Reading the interface between a minibinder and a CHC2-type zinc finger protein

The target is a zinc finger CHC2-type domain-containing protein from a Nitrospirota bacterium, possibly just one domain of it: MAVIPAGPESFLINTIFEYKIMPPYNSALEDIKSRLDIVDIVSEYVALKKAGQNYKGLCPFHTEKTPSFMVSPSKQIFHCFGCGSGGDIFTFLTRHENLSFNEAAIILAPQPRGSELS

The starting design is a minibinder of 77 residues: PPPIREYNVRAELQPRNRIRVTIRAIDEDGNVTPIVFIAHVRDDFMRIVARLDLPQKVKEVTLMLMLMARLEARRQQ

A model of the two together, with the target as the first chain:
């Protein structure tokens, strides 16, 4: 992955994520995930507090008042004891995206944005 | 047609919260078949990627890179 932090204009347009995938494809996603930290990414969406060796917060996938959402830095997984959701960073991101789309009911998935699908 | 040797997947953050996605399928003869599209960071990436005529593992990588670009767009705001 490449991030080019330069002047304000470069910062807005220069971030590129790229990956070469060769058969057999079975290790590509695992390789990408190994380079990411689930605590860092989840903290962008959930207020986390350290709780022993783990982090806790309110689950973004169901309504609760008592924190039951756990993130393990050592295992690089999350688990919610309230709703049973759990998985790795990819599972978190894909599920959170689906929730965000549902909450933005005004923004339907129109014909693909950008209209360059060919 | 020759078997595909590799895919190169690129997700590039663009101005106005857009992501340019380029997927290049490169066969054993070196021929390149590109797929290029632009998505808004708020688009339904899973729905977009599901429609692509690509191997499932390539779709998963594509989705992950698009999600990383979306996260970066949030961080830059």
């Amino acid at each position: 992955m490449a991030v080019i932090p330069a002047g304000p204009e470069s910062f807005l347009i220069n971030t590129i994520f790229e990956y070469k995938i060769m058969p057999p494809y079975n290790s590509a996603l695992e390789d990408i995930k190994s380079r990411l930290d689930i605590v860092d990414i989840v903290s962008e969406y959930v207020a986390l507090k350290k709780a022993g060796q783990n982090y806790k917060g309110l689950c973004p996938f169901h309504t609760e008042k008592t924190p039951s959402f756990m993130v393990s830095p050592s295992k690089q997984i999350f688990h919610c004891f309230g709703c049973g959701s759990g998985g790795d960073i990819f599972t978190f991101l894909t599920r959170h995206e689906n929730l965000s789309f549902n909450e933005a009911a005004i923004i339907l998935a129109p014909q693909p944005r950008g209209s360059e699908l060919s | 047609p020759p078997p595909i040797r590799e895919y190169n997947v690129r997700a590039e953050l663009q101005p106005r919260n857009r992501i340019r996605v380029t997927i290049r399928a490169i066969d054993e003869d070196g021929n390149v078949t590109p797929i290029v599209f632009i998505a808004h960071v708020r688009d339904d990436f899973m729905r977009i990627v599901a429609r692509l005529d690509l191997p499932q593992k390539v779709k998963e990588v594509t989705l992950m890179l698009m999600l990383m670009a979306r996260l970066e767009a949030r961080r830059q705001q």

The site combines a strand with a helical surface. The binder's first strand pairs, backbone to backbone, with target residues Thr15 to Ile21. Its second helix lies across the target's nonpolar Phe17, Leu29, Ile32, Leu36, Ile41, Phe90 and Leu93, and also reaches the acidic Asp40, Glu44 and Glu97 of the target.

All structures and binding effects here are computed, and none is measured. Each candidate is made from the best design so far, the incumbent, and compared with it.

The first candidate is E6K/F45Y. Binder Glu6, in the first strand, rests against target Lys20, while Phe45, in the first helix, contacts target Glu97 and makes a backbone hydrogen bond to it. The pair is a far poorer predicted binder and is dropped. No reliable bound arrangement emerges. A lysine beside target Lys20 may be repelled, but its effect cannot be separated from that of the tyrosine.

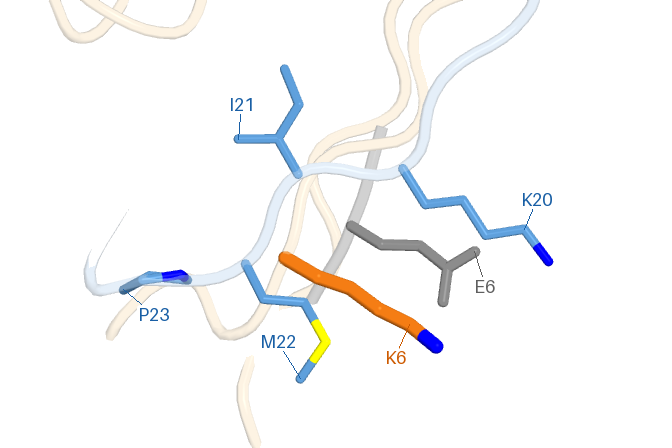
E6K near target Lys20, Ile21, Met22 and Pro23, with the old side chain in gray, the new one in orange and target residues in blue. Here and below, any dashes link polar atoms that lie close in one sampled model; some don't hold up in repeat predictions, and the text doesn't count them.

L71N replaces a second-helix leucine that sits against target Ile41, Glu44 and Tyr45. Predicted affinity is much lower, and the binder can no longer be placed with confidence. Asparagine is shorter and polar, so it probably covers this patch poorly and pays a price for shedding water.

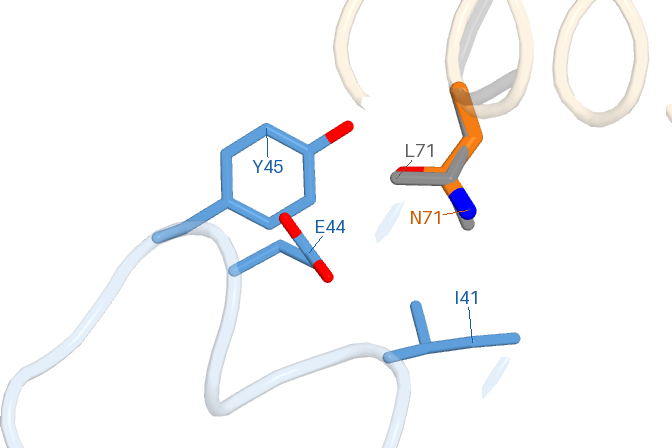
L71N, laid onto the incumbent's pose, beside target Ile41, Glu44 and Tyr45.

Met64, on the same binder helix, reaches target Leu29, Phe90 and Leu93, and M64A trims its side chain to a methyl group. This candidate comes out behind in the prediction. Its binding geometry is uncertain, but alanine would be expected to leave a gap where the flexible methionine fits among nonpolar neighbours.

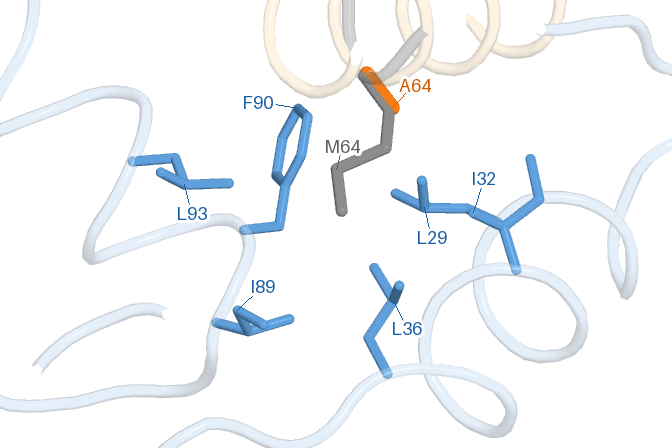
M64A, superimposed on the incumbent's pose, among target Leu29, Ile32, Leu36, Ile89, Phe90 and Leu93.

L65F/Q76R also alters the second helix. Binder Leu65 touches target Phe17 and Glu18, and Gln76 hydrogen-bonds to target Thr15. The result is a better predicted binder and becomes the incumbent. Phe65 keeps the leucine's partners and adds target Tyr19 and Ile32, while Arg76 retains the bond to Thr15. Elsewhere, binder Glu12 gains a hydrogen bond to target Asn14, and binder Val61 and Glu72 lose contact with target Tyr19 and Phe17, respectively. The larger ring plausibly fills space between the target's strand and helix, although the gain belongs to the two changes together.

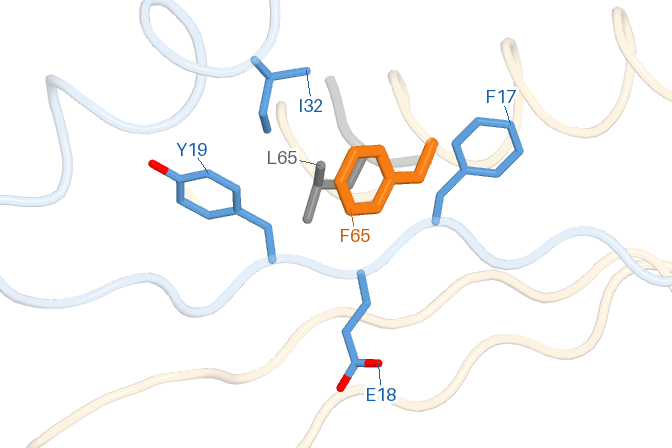
L65F with target Phe17, Glu18, Tyr19 and Ile32.

A50L enlarges a first-helix alanine that has no consistent contact with the target. The change is predicted to diminish binding. Leu50 does reach target Ala104, so an added contact is no guarantee of improvement. The contacts alone do not explain the loss.

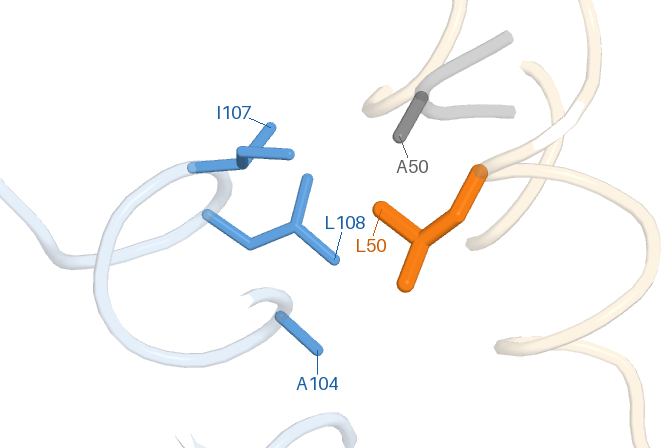
A50L near target Ala104, Ile107 and Leu108.

Binder Pro55 lies in the loop before the second helix, against target Tyr25. With P55L, the design falls far behind in the prediction and has no dependable pose. Proline restricts the backbone, and that restraint may help position the helix that follows in a way leucine cannot.

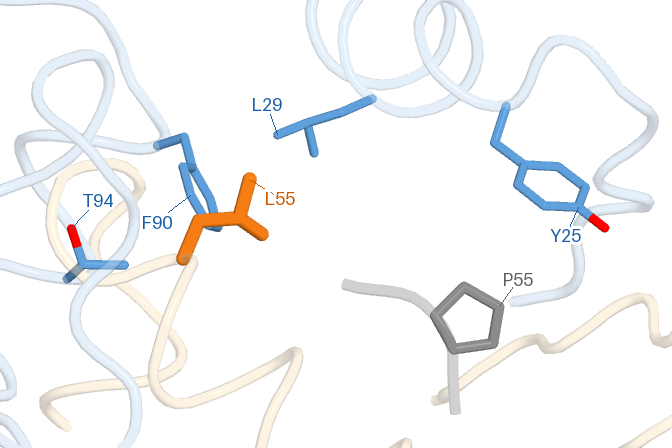
P55L, laid onto the incumbent's pose, with target Tyr25, Leu29, Phe90 and Thr94.

E12P/L71W changes both strand and helix. Binder Glu12 hydrogen-bonds to target Asn14 and lies against it and Ile16, while Leu71 covers target Ile41, Glu44 and Tyr45. Predicted affinity is lower. Pro12 now touches target Phe17, and Trp71 keeps Ile41 and Glu44 but loses Tyr45. Among other losses, the backbone hydrogen bond between binder Leu13 and target Thr15 disappears. Proline may distort the end of the paired strand, and tryptophan may be too bulky for its patch; either could be responsible.

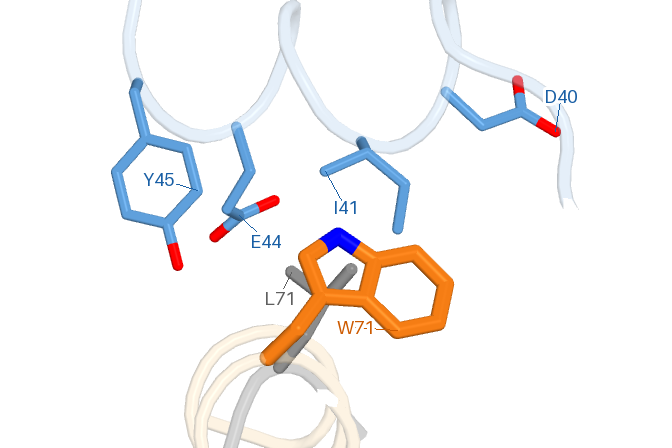
L71W beside target Asp40, Ile41, Glu44 and Tyr45.

A50K puts a long, charged side chain in place of binder Ala50, which lacks a steady target partner. This is a poorer predicted binder. Lys50 only grazes target Ser100 and Ala105, and binder Glu12 loses its hydrogen bond to target Asn14. Since leucine and lysine both fare worse despite their different chemistry, the position may simply suit a small residue.

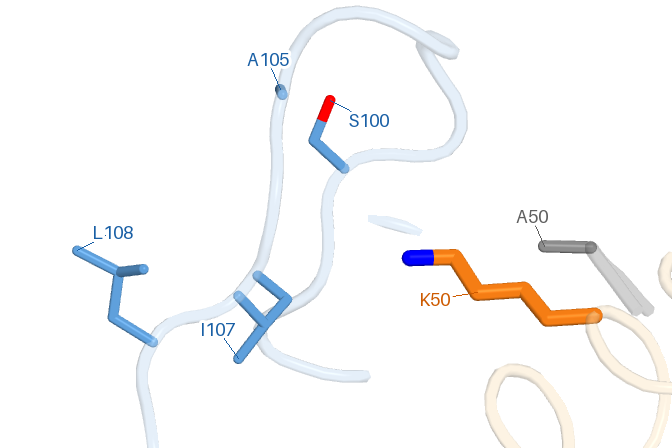
A50K near target Ser100, Ala105, Ile107 and Leu108.

In Q14L/M46A, the binder gives up a strand glutamine that brushes target Asn14 and a first-helix methionine that rests on target Glu97. Predicted affinity is about the same, and the incumbent stays. Leu14 finds no lasting partner, while Ala46 contacts target Ile107. Neither original side chain seems essential, unless opposing effects cancel.

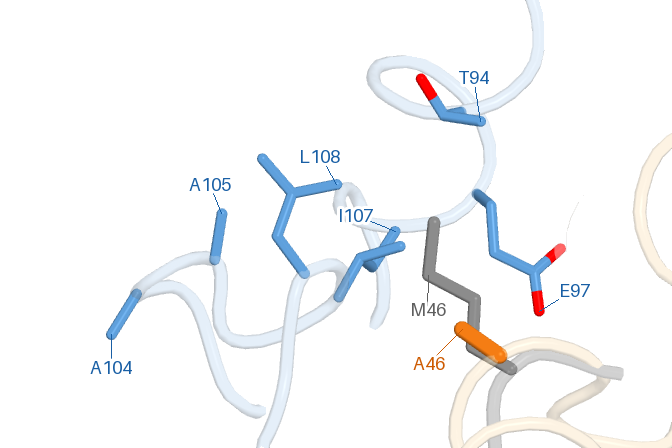
M46A with target Thr94, Glu97, Ala104, Ala105, Ile107 and Leu108.

D43R/M68Q reverses the charge of a loop aspartate that lightly touches target Phe101, and replaces a second-helix methionine lying against target Phe17 and Leu36. Together they are predicted to diminish binding sharply, leaving no trustworthy picture of the complex. A polar amide between those nonpolar side chains is a plausible cause, though the charge reversal could also contribute.

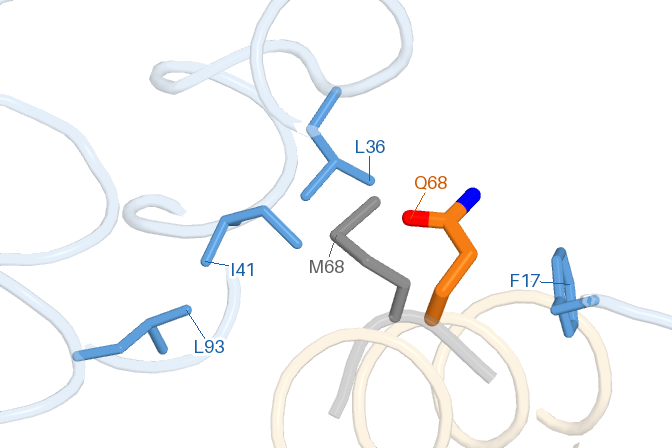
M68Q among target Phe17, Leu36, Ile41 and Leu93.

V9L lengthens a binder strand residue whose backbone pairs with that of target Tyr19. The candidate comes out far behind in the prediction. Leu9 keeps the pairing and adds contact with target Ile21, and the second helix gains some packing too. However, binder Asn8 loses its hydrogen bond and packing with target Glu18, and binder Glu12 its bond to target Asn14. Valine branches close to the backbone and favors strands, so the longer leucine may disturb the fit of its neighbours.

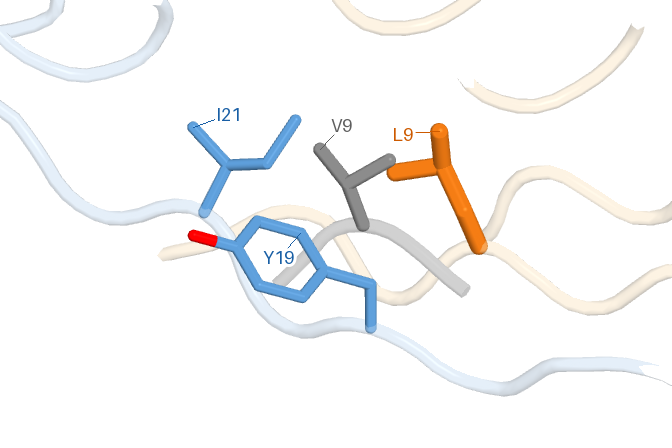
V9L beside target Tyr19 and Ile21.

R5Y/R75V removes two binder arginines. Arg5, in the first strand, skims target Met22 and Pro23, whereas Arg75, near the end of the second helix, forms salt bridges with target Asp40 and Glu44. The outcome is a poorer predicted binder. Binder Tyr5 and Glu6 now lie against target Met22, and Val75 still touches target Glu44, but the salt bridges are gone. Their loss is the likeliest explanation, although neither change is tested alone.

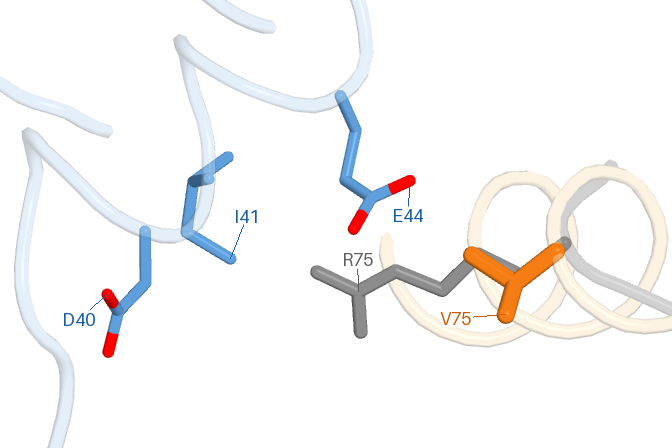
R75V with target Asp40, Ile41 and Glu44.

Binder Tyr7 pairs through its backbone with target Ile21 and leans on target Tyr25. Y7A removes the ring. The prediction is roughly level, so the change is not kept. Ala7 preserves the backbone bond, and the binder shifts: its Ile4 makes a backbone hydrogen bond to target Tyr25, and its Glu6 trades packing for a salt bridge with target Lys20. These adjustments may compensate for the missing ring.

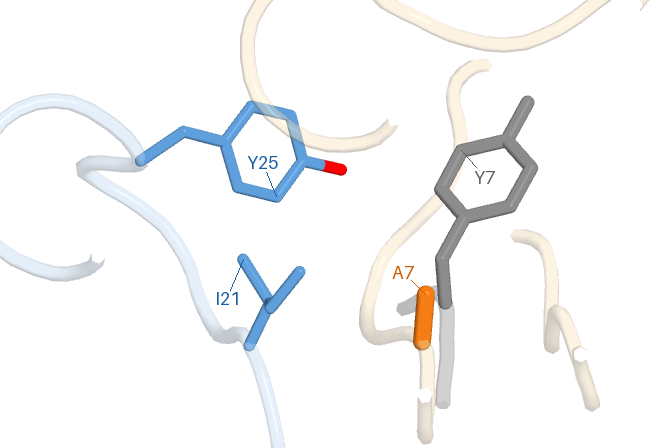
Y7A next to target Ile21 and Tyr25.

F65H substitutes a smaller, more polar ring for binder Phe65, which contacts target Phe17, Glu18, Tyr19 and Ile32. Predicted affinity is far lower, and the bound arrangement is unresolved. Histidine's ring nitrogens probably lack suitable partners in this largely nonpolar space.

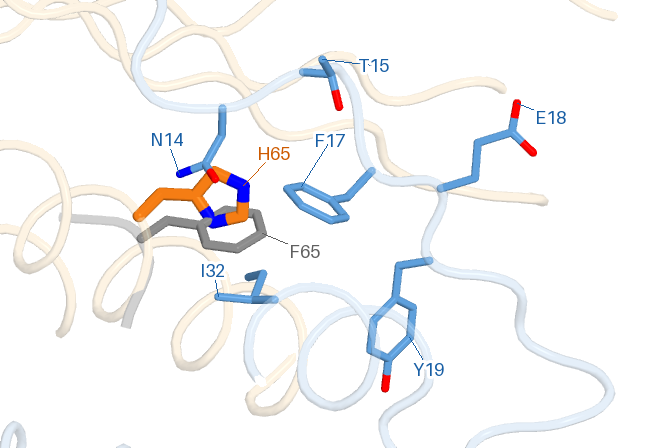
F65H with target Asn14, Thr15, Phe17, Glu18, Tyr19 and Ile32.

F65Y adds a hydroxyl to the same phenylalanine, between the target's strand and Ile32. It too is a much poorer predicted binder. Yet Tyr65 keeps all the phenylalanine's partners and adds a hydrogen bond to the backbone of target Glu18, so the contacts do not account for the drop. One possibility is that burying the hydroxyl costs more than the new bond returns.

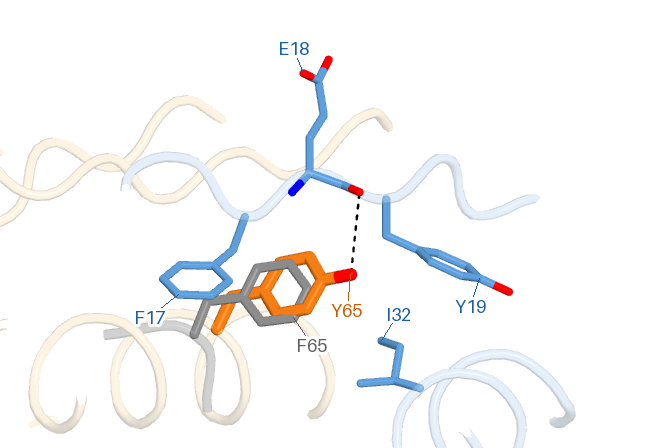
F65Y against target Phe17, Glu18, Tyr19 and Ile32.

F65E/Q76K puts an acid where binder Phe65 meets the target's strand and Ile32, and a lysine at position 76; since the incumbent carries Arg76, hydrogen-bonded to target Thr15, the changes relative to it are F65E/R76K. The pair is predicted to diminish binding greatly, and no convincing pose is found. Glutamate would bring a negative charge among nonpolar side chains and close to target Glu18. That fits the results for histidine and tyrosine, though the lysine's share is unknown.

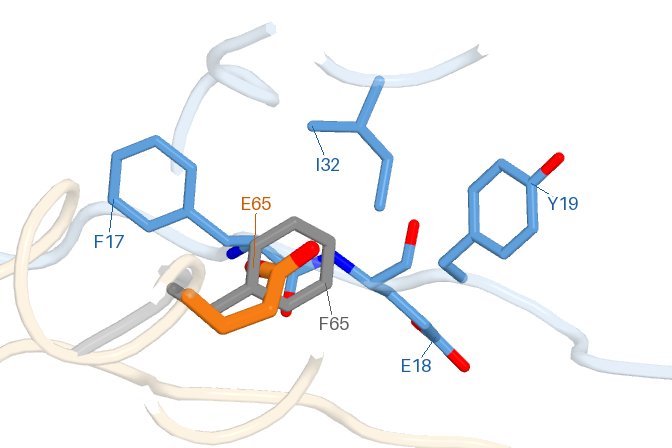
F65E, superimposed on the incumbent's pose, with target Phe17, Glu18, Tyr19 and Ile32.

P15R/D29R introduces two arginines. Binder Pro15, in the first strand, makes only glancing contact with target Ile13, and binder Asp29, in a loop, has no steady partner. This candidate comes out ahead in the prediction, and both changes are carried forward. Neither arginine settles against the target. Binder Glu12 even loses its bond to target Asn14, and binder Glu72 and Arg76 lose their contacts with target Thr15. Direct contacts thus offer no explanation. A more positive binder may suit the acidic parts of the site, or removing the proline may relax the strand.

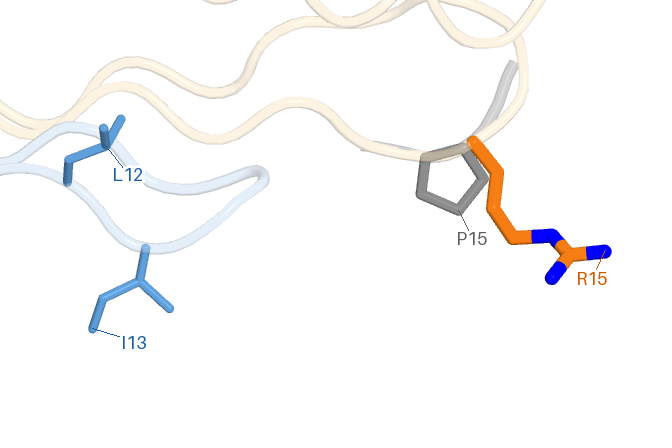
P15R near target Leu12 and Ile13.

D44N swaps an acid for an amide in the loop before the first helix, where binder Asp44 touches target Phe101 and lies close to target Glu97. The change is predicted to boost binding and is kept. Asn44 still rests on Phe101, while binder Leu13 loses its packing against target Thr15. The likely benefit is relief of repulsion from Glu97, since asparagine offers nearly the same shape without the negative charge.

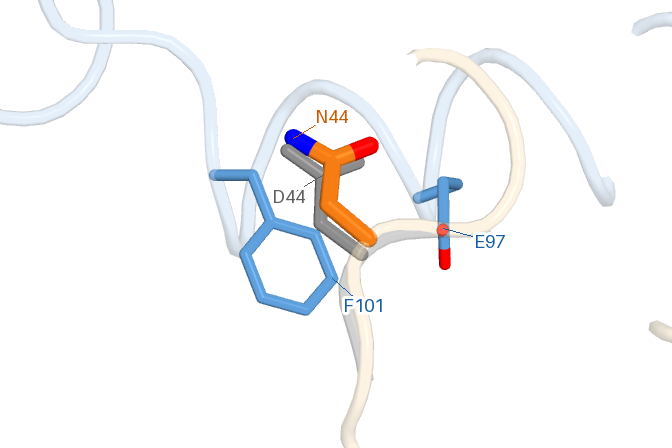
D44N beside target Glu97 and Phe101.

The best design overall carries P15R/D29R/D44N/L65F/Q76R. It is a far better predicted binder than the start, and its interface is modelled with confidence. Its sequence is: PPPIREYNVRAELQRRNRIRVTIRAIDERGNVTPIVFIAHVRDNFMRIVARLDLPQKVKEVTLMFMLMARLEARRRQ

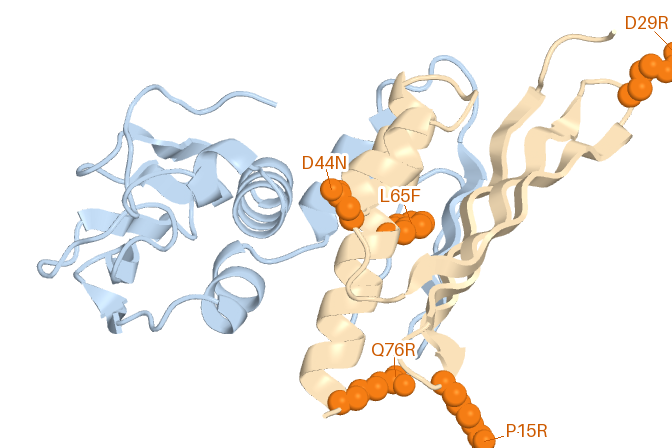
The whole final complex, with the target in pale blue, the binder in pale orange and the side chains that differ from the start as orange spheres.

Against this target, the predictions favor a paired strand beside a closely fitted nonpolar helix face. Binder positions 7, 9, 11 and 13 supply the backbone pairing. Valine is preferred to leucine at 9, while the ring at 7 is dispensable. On the helix, the favored residues are a long nonpolar methionine at 64, phenylalanine at 65 and leucine at 71, and probably methionine at 68, which is tested only in a pair. Proline suits loop position 55, and small alanine suits position 50.

Around this core, the predictions favor charges compatible with the target's acids. Neutral Asn44 and positive Arg70 of the binder face target Glu97, and binder Arg75 faces target Asp40 and Glu44. Arginines at binder positions 15 and 29 are favored as a pair, for uncertain reasons. The things to avoid are polar or undersized side chains in the nonpolar core, even an added hydroxyl at 65, extra bulk at 9 or 50, and a negative charge at 44 beside target Glu97.